Designing an antibody Fv against Sex-regulated protein janus-B

Target, Sex-regulated protein janus-B: MASLSTIKDVDIDPSGVFKYILIEATDKATRESKMIVRGYGKCPYHADILDSVKEKETKDSKFKCVGGGRINHDNDNKKILVYGYSVGYGKADHQITVDILKKDYPEYKIEFSDEGY

Starting Fv, with heavy chain (HC) and light chain (LC) each numbered sequentially: VH: EVQLQESGPSLVKPSQTLSLTCSVTGDSVDSELWSWIRKFPGNKLEYMGYINQVGTTEYHPSLKSRISITRDTSKNQHYLQLSSVTTEDTATYYCANQDFEYWGEGTLVTVSA VL: DIVLTQSPATLSVTPGDSVSLSCRASQSIENDVHWYQQKSHESPRLLIKYASYRASGIPSRFSGSGSGTDFTLSINSVETEDFGMYFCQQIYNMPLTFGGGTKLEIK

All structures and outcomes here are computed predictions, and none has been checked by measurement.

1. HC Q53 in CDR-H2 hydrogen-bonds to the backbone of target G88, and HC T56 grazes target K91. How do HC Q53K and HC T56V together change predicted binding? Result: They erode it severely, and the starting Fv remains the working design. The model cannot place this variant reliably on the target. Losing the glutamine's hydrogen bond may matter, but neither mutation can be blamed alone.

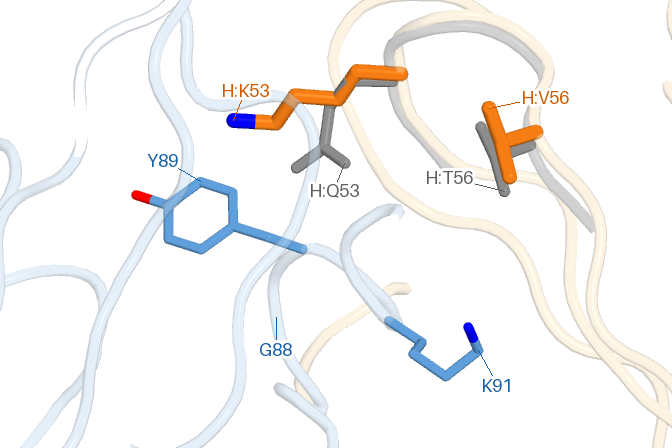
HC Q53K and HC T56V near target G88, Y89 and K91, with old side chains gray, new ones orange and target residues blue. Dashes in these pictures mark polar contacts in a single prediction; only those that persist from model to model count as bonds in the text.

2. LC E30 in CDR-L1 forms a salt bridge with target R70. Could LC E30D boost predicted affinity? Result: No, binding likely stays level, and the mutation is not kept. The shorter aspartate still pairs with R70, suggesting that either acid can reach it.

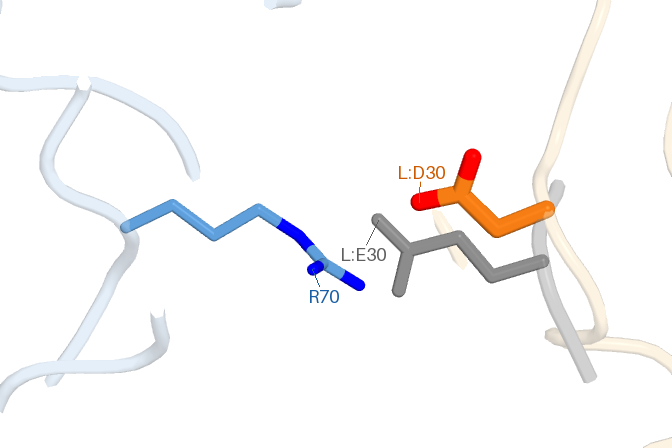
LC E30D beside target R70.

3. LC Y53 in CDR-L2 brushes target Y45, while LC N93 in CDR-L3 lies lightly against target G84, Y85 and E115 to Y117. Before ordering LC Y53K with LC N93E, should we expect binding to suffer? Result: No, the pair is predicted to help, and both join the working design. The lysine hydrogen-bonds to Y45, and the glutamate packs against Y117. Turning glancing contacts into definite ones probably explains the gain, though either mutation could be responsible.

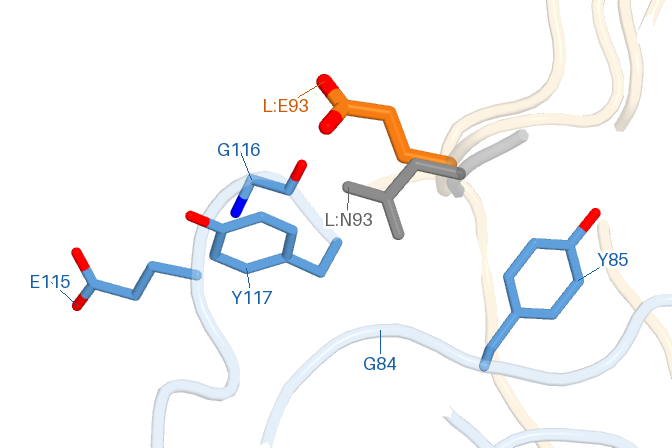
LC N93E with target G84, Y85, E115, G116 and Y117.

4. LC L96 in CDR-L3 rests against target Y85. After LC L96F, how well is the Fv expected to bind? Result: Probably about as well as before, so leucine stays. The larger ring reaches both Y85 and target V87, but the backbone hydrogen bond from LC I91 to Y85 disappears and other nearby contacts shift. The gains and losses may cancel.

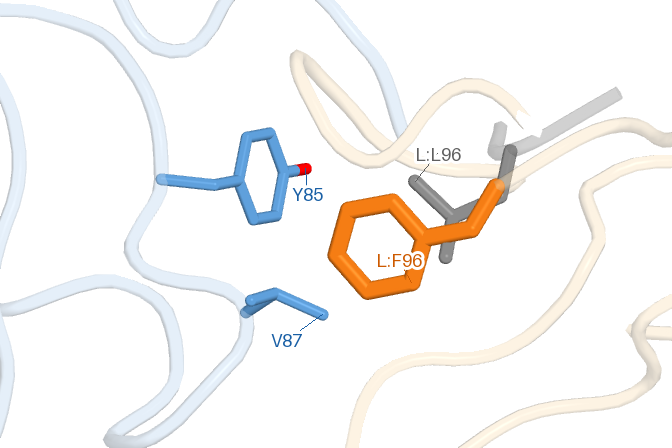
LC L96F with target Y85 and V87.

5. HC Q98 in CDR-H3 packs against target G88, and LC M94 in CDR-L3 against target Y85. What do HC Q98A and LC M94L do to predicted binding? Result: They boost it, and both are carried forward. The alanine only skims target V87 and G88, the leucine keeps the Y85 contact, and HC E58 gains a salt bridge with target K91. A smaller side chain and a less flexible one may let the target loop settle better, but their contributions cannot be separated.

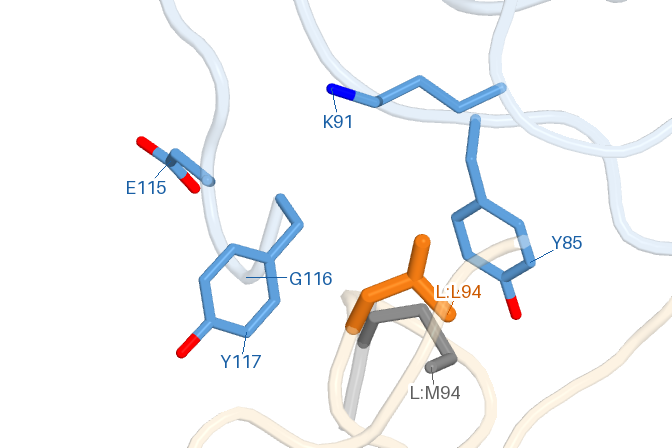
LC M94L with target Y85, K91, E115, G116 and Y117.

6. HC V54 in CDR-H2 lies against K64 and V66 on a target strand, and LC E30 pairs with target R70. Could HC V54D with LC E30D strengthen predicted binding? Result: No, it likely falls sharply, and both are dropped. LC D30 keeps the salt bridge, but HC D54 finds no lasting contact. HC L33 lets go of target G88 and Y89, and HC Q53 loses its bond to G88. Since LC E30D was neutral in trial 2, suspicion falls on HC V54D.

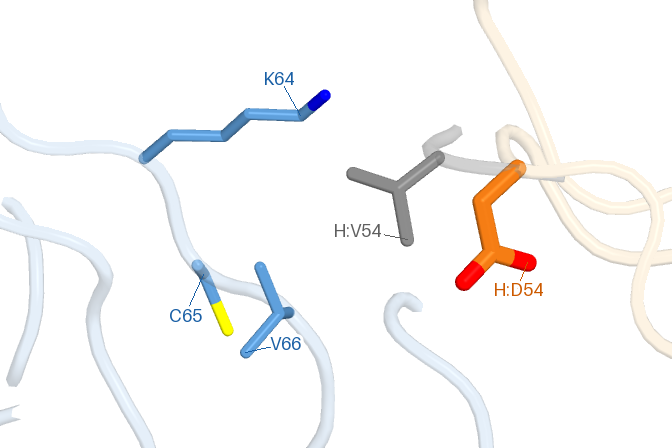
HC V54D near target K64, C65 and V66.

7. LC L96 in CDR-L3 still packs against target Y85. Is LC L96P expected to hurt binding? Result: No, it is predicted to help, and proline enters the working design. It hardly meets Y85, while LC Y92 gains packing against target R70 and HC E58 loses its salt bridge with target K91. Leucine and phenylalanine both touch Y85 more yet fare less well, so proline may act by holding CDR-L3 in a favorable shape.

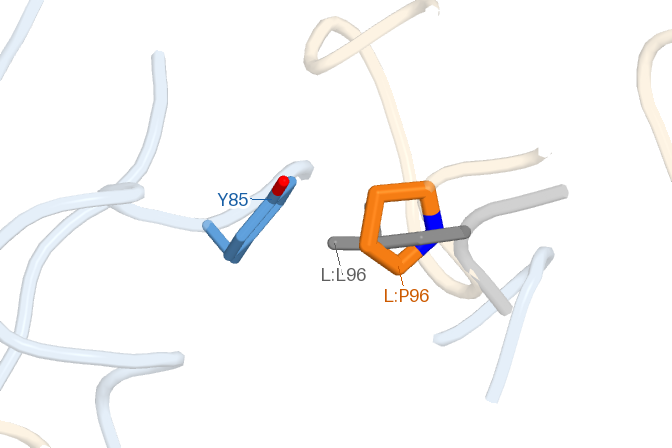
LC L96P beside target Y85.

8. LC D32 in CDR-L1 forms a salt bridge with target R70. How well should the Fv bind after LC D32E? Result: Probably about as well as before, and aspartate stays. The longer glutamate bridges to both R70 and target K19. The added ion pair may earn too little to offset the cost of shedding water and fixing a more flexible side chain.

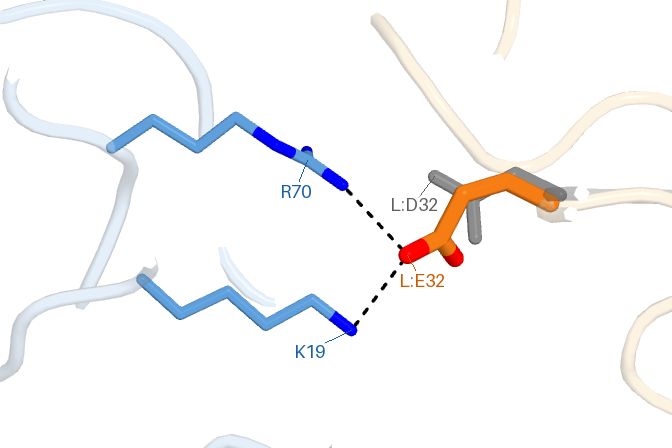
LC D32E with target K19 and R70.

9. HC V54 packs against target K64 and V66. How does HC V54D on its own change predicted binding? Result: It erodes it heavily, so valine stays. Again the aspartate has no stable partner, and HC L33 and HC Q53 lose the same contacts as in trial 6. A few new contacts elsewhere do not compensate. Despite the lysine's positive charge, this patch seems to want nonpolar packing, which may also steady the hold on the G88–Y89 loop.

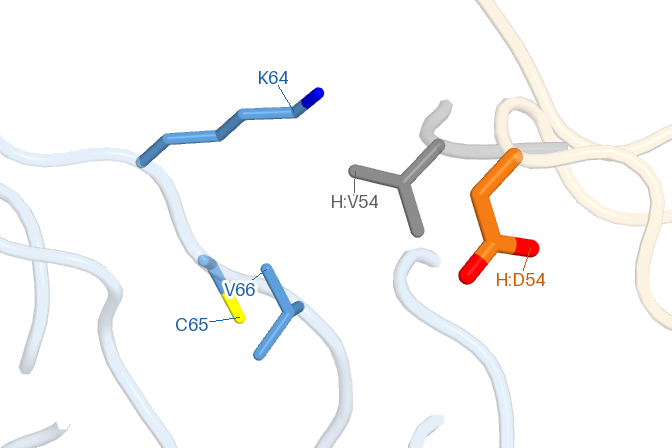
HC V54D alone, near target K64, C65 and V66.

10. HC Y59 in CDR-H2 grazes target Y117, and LC Y92 in CDR-L3 leans on target R70. Could HC Y59R with LC Y92K raise predicted affinity? Result: No, it likely reduces binding, and neither is kept. The arginine makes no steady contact with the target. The lysine packs against Y117 but brings a positive charge close to R70. Repulsion in place of aromatic packing is a plausible cause, although this trial does not isolate it.

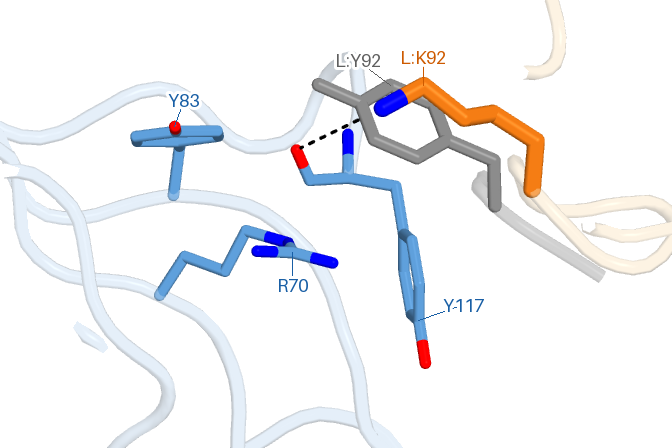
LC Y92K with target R70, Y83 and Y117.

11. LC I91 in CDR-L3 hydrogen-bonds through its backbone to target Y85 and packs against target V87. Before LC I91L goes on the order sheet, is it predicted to harm binding? Result: No, it is essentially neutral in the model, and isoleucine stays. Both contacts survive, probably because the hydrogen bond needs only the backbone and leucine offers a similar nonpolar surface.

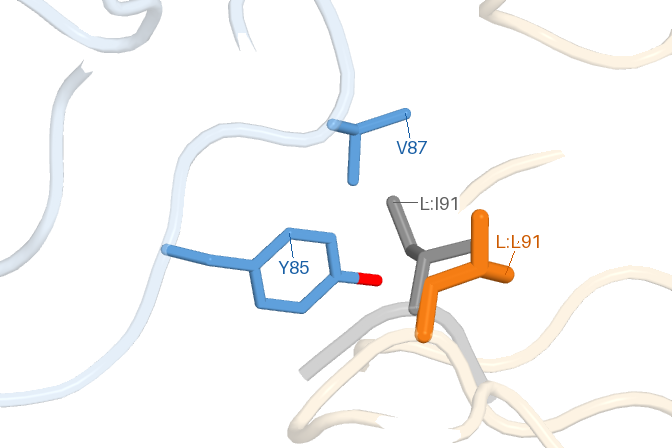
LC I91L with target Y85 and V87.

12. HC Y50 in CDR-H2 covers target G90 and hydrogen-bonds to the backbone of target K91, while LC P95 in CDR-L3 rests on target Y117. After HC Y50W and LC P95G, what binding should we expect? Result: Probably far weaker than before, so both are set aside. Tryptophan still covers G90 but lacks tyrosine's hydroxyl and loses the hydrogen bond. Glycine scarcely reaches Y117, and LC Y92 comes away from target R70. The missing bond, a looser CDR-L3 or both could be responsible.

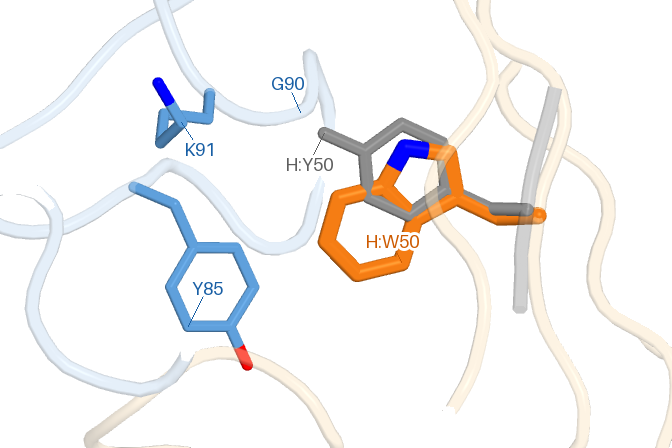
HC Y50W with target Y85, G90 and K91.

13. HC Q53 bonds to the backbone of target G88 and packs against target Y89, while HC V54 sits on target K64 and V66. How do HC Q53D and HC V54Y alter predicted binding? Result: They erode it greatly, and the working design is unchanged. The tyrosine keeps valine's contacts and adds a hydrogen bond to target E24, but the aspartate leaves G88 and Y89 and merely brushes K64. As in trial 1, replacing the glutamine accompanies a large loss, though the tyrosine's bulk could also contribute.

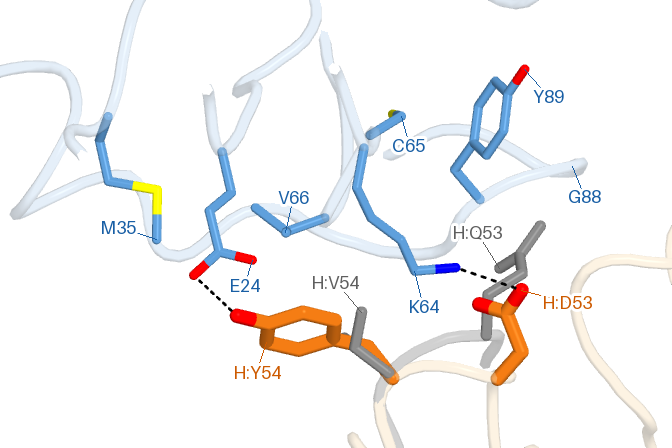
HC V54Y and HC Q53D with target E24, M35, K64, C65, V66, G88 and Y89.

14. LC I91 contacts target Y85 and V87, and LC P96 only skims Y85. Could LC I91V with LC P96L improve predicted binding? Result: No, it likely weakens, and neither is adopted. Valine keeps both contacts, and leucine packs against Y85 again. HC E58 regains its salt bridge with target K91, while framework residue HC P61 loses contact with target Y117. Undoing the proline gained in trial 7 is the likelier cause.

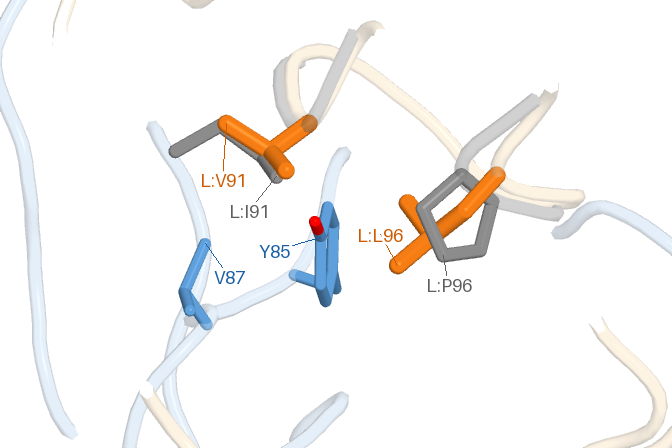
LC I91V and LC P96L with target Y85 and V87.

15. LC I91 packs against target V87, with its backbone bonded to target Y85. Should we expect LC I91V alone to hurt binding? Result: No, it is predicted to be essentially neutral, and it is not carried forward. The smaller valine preserves both interactions. This points to LC P96L as the source of the loss in trial 14.

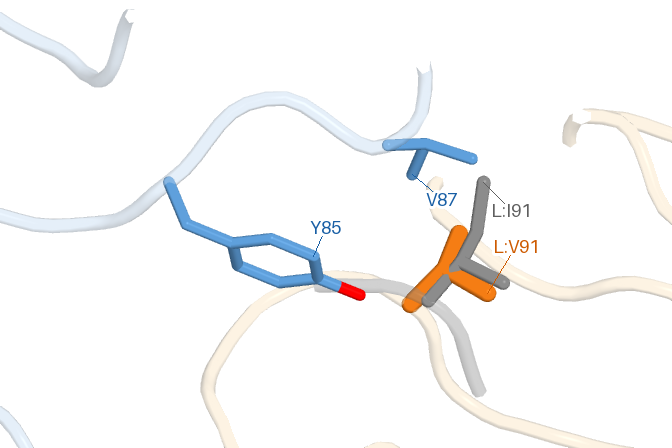
LC I91V alone, with target Y85 and V87.

16. HC L33 in CDR-H1 nestles against target G88 and Y89, and LC L94 in CDR-L3 against target Y85, K91 and Y117. With HC L33Y and LC L94F, how well is the Fv predicted to bind? Result: Probably much less well, so both leucines stay. No dependable bound arrangement emerges. Aromatic rings may overcrowd these sites, but there are no contacts to show which mutation matters.

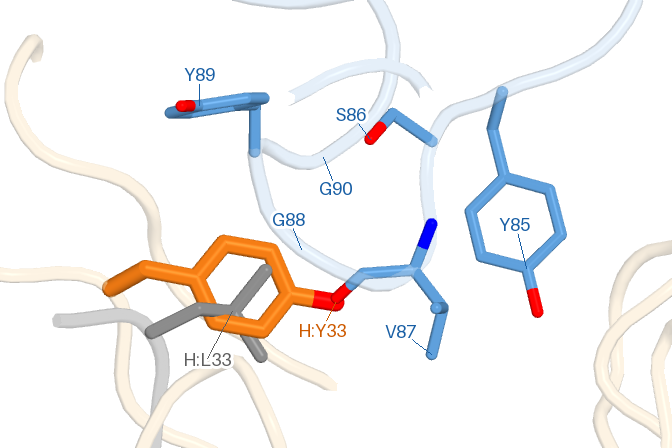
HC L33Y near target Y85, S86, V87, G88, Y89 and G90.

17. HC L33 packs against target G88 and Y89. What does HC L33I do to predicted binding? Result: It erodes it sharply, and leucine is retained. Isoleucine keeps G88 but loses Y89, and a new contact between HC E58 and target Y117 does not make up for it. The two side chains are the same size, so shape is the likely issue: isoleucine branches closer to the backbone.

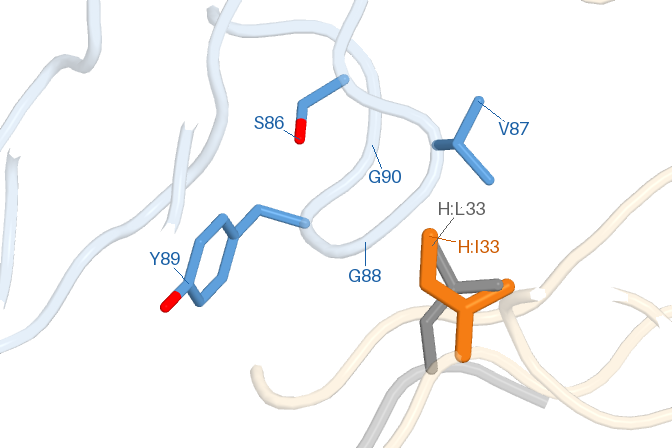
HC L33I with target S86, V87, G88, Y89 and G90.

The best design overall is the working design from trial 7, predicted to bind far better than the start and modelled with a confident interface. It carries HC Q98A and LC Y53K, N93E, M94L and L96P.

Final sequence: VH: EVQLQESGPSLVKPSQTLSLTCSVTGDSVDSELWSWIRKFPGNKLEYMGYINQVGTTEYHPSLKSRISITRDTSKNQHYLQLSSVTTEDTATYYCANADFEYWGEGTLVTVSA VL: DIVLTQSPATLSVTPGDSVSLSCRASQSIENDVHWYQQKSHESPRLLIKYASKRASGIPSRFSGSGSGTDFTLSINSVETEDFGMYFCQQIYELPPTFGGGTKLEIK

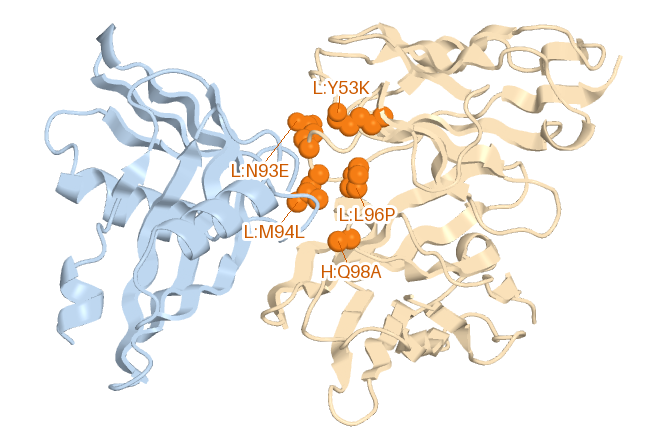
The final complex, with the target pale blue, the binder pale orange and side chains that differ from the start as orange spheres.

The predictions favor a close fit around the target loop from Y85 to K91. Leucine at HC 33 meets G88 and Y89, while HC Y50, N52 and Q53 hydrogen-bond to the backbone of target K91, Y89 and G88, respectively. Nonpolar valine at HC 54 covers neighboring target K64 and V66, and a small alanine suits HC 98.

On the light chain, the predictions favor acids at LC 30 and 32, either aspartate or glutamate, and tyrosine at LC 92, all facing target R70. LC 91 accepts isoleucine, leucine or valine against target V87. LC L94 and P95 pack against target Y117, LC Y50 meets target Y45, and proline is the preferred residue tried at LC 96. LC K53 and E93 are supported only as a pair, as are HC A98 and LC L94.

The clearest changes to avoid are isoleucine at HC 33 and aspartate at HC 54. Paired mutations also caution against replacing HC Y50, HC Q53 or LC P95, putting rings at HC 33 and LC 94, or placing a positive charge near target R70. Preserving the heavy chain's fit to the target loop appears to count for more than adding contacts.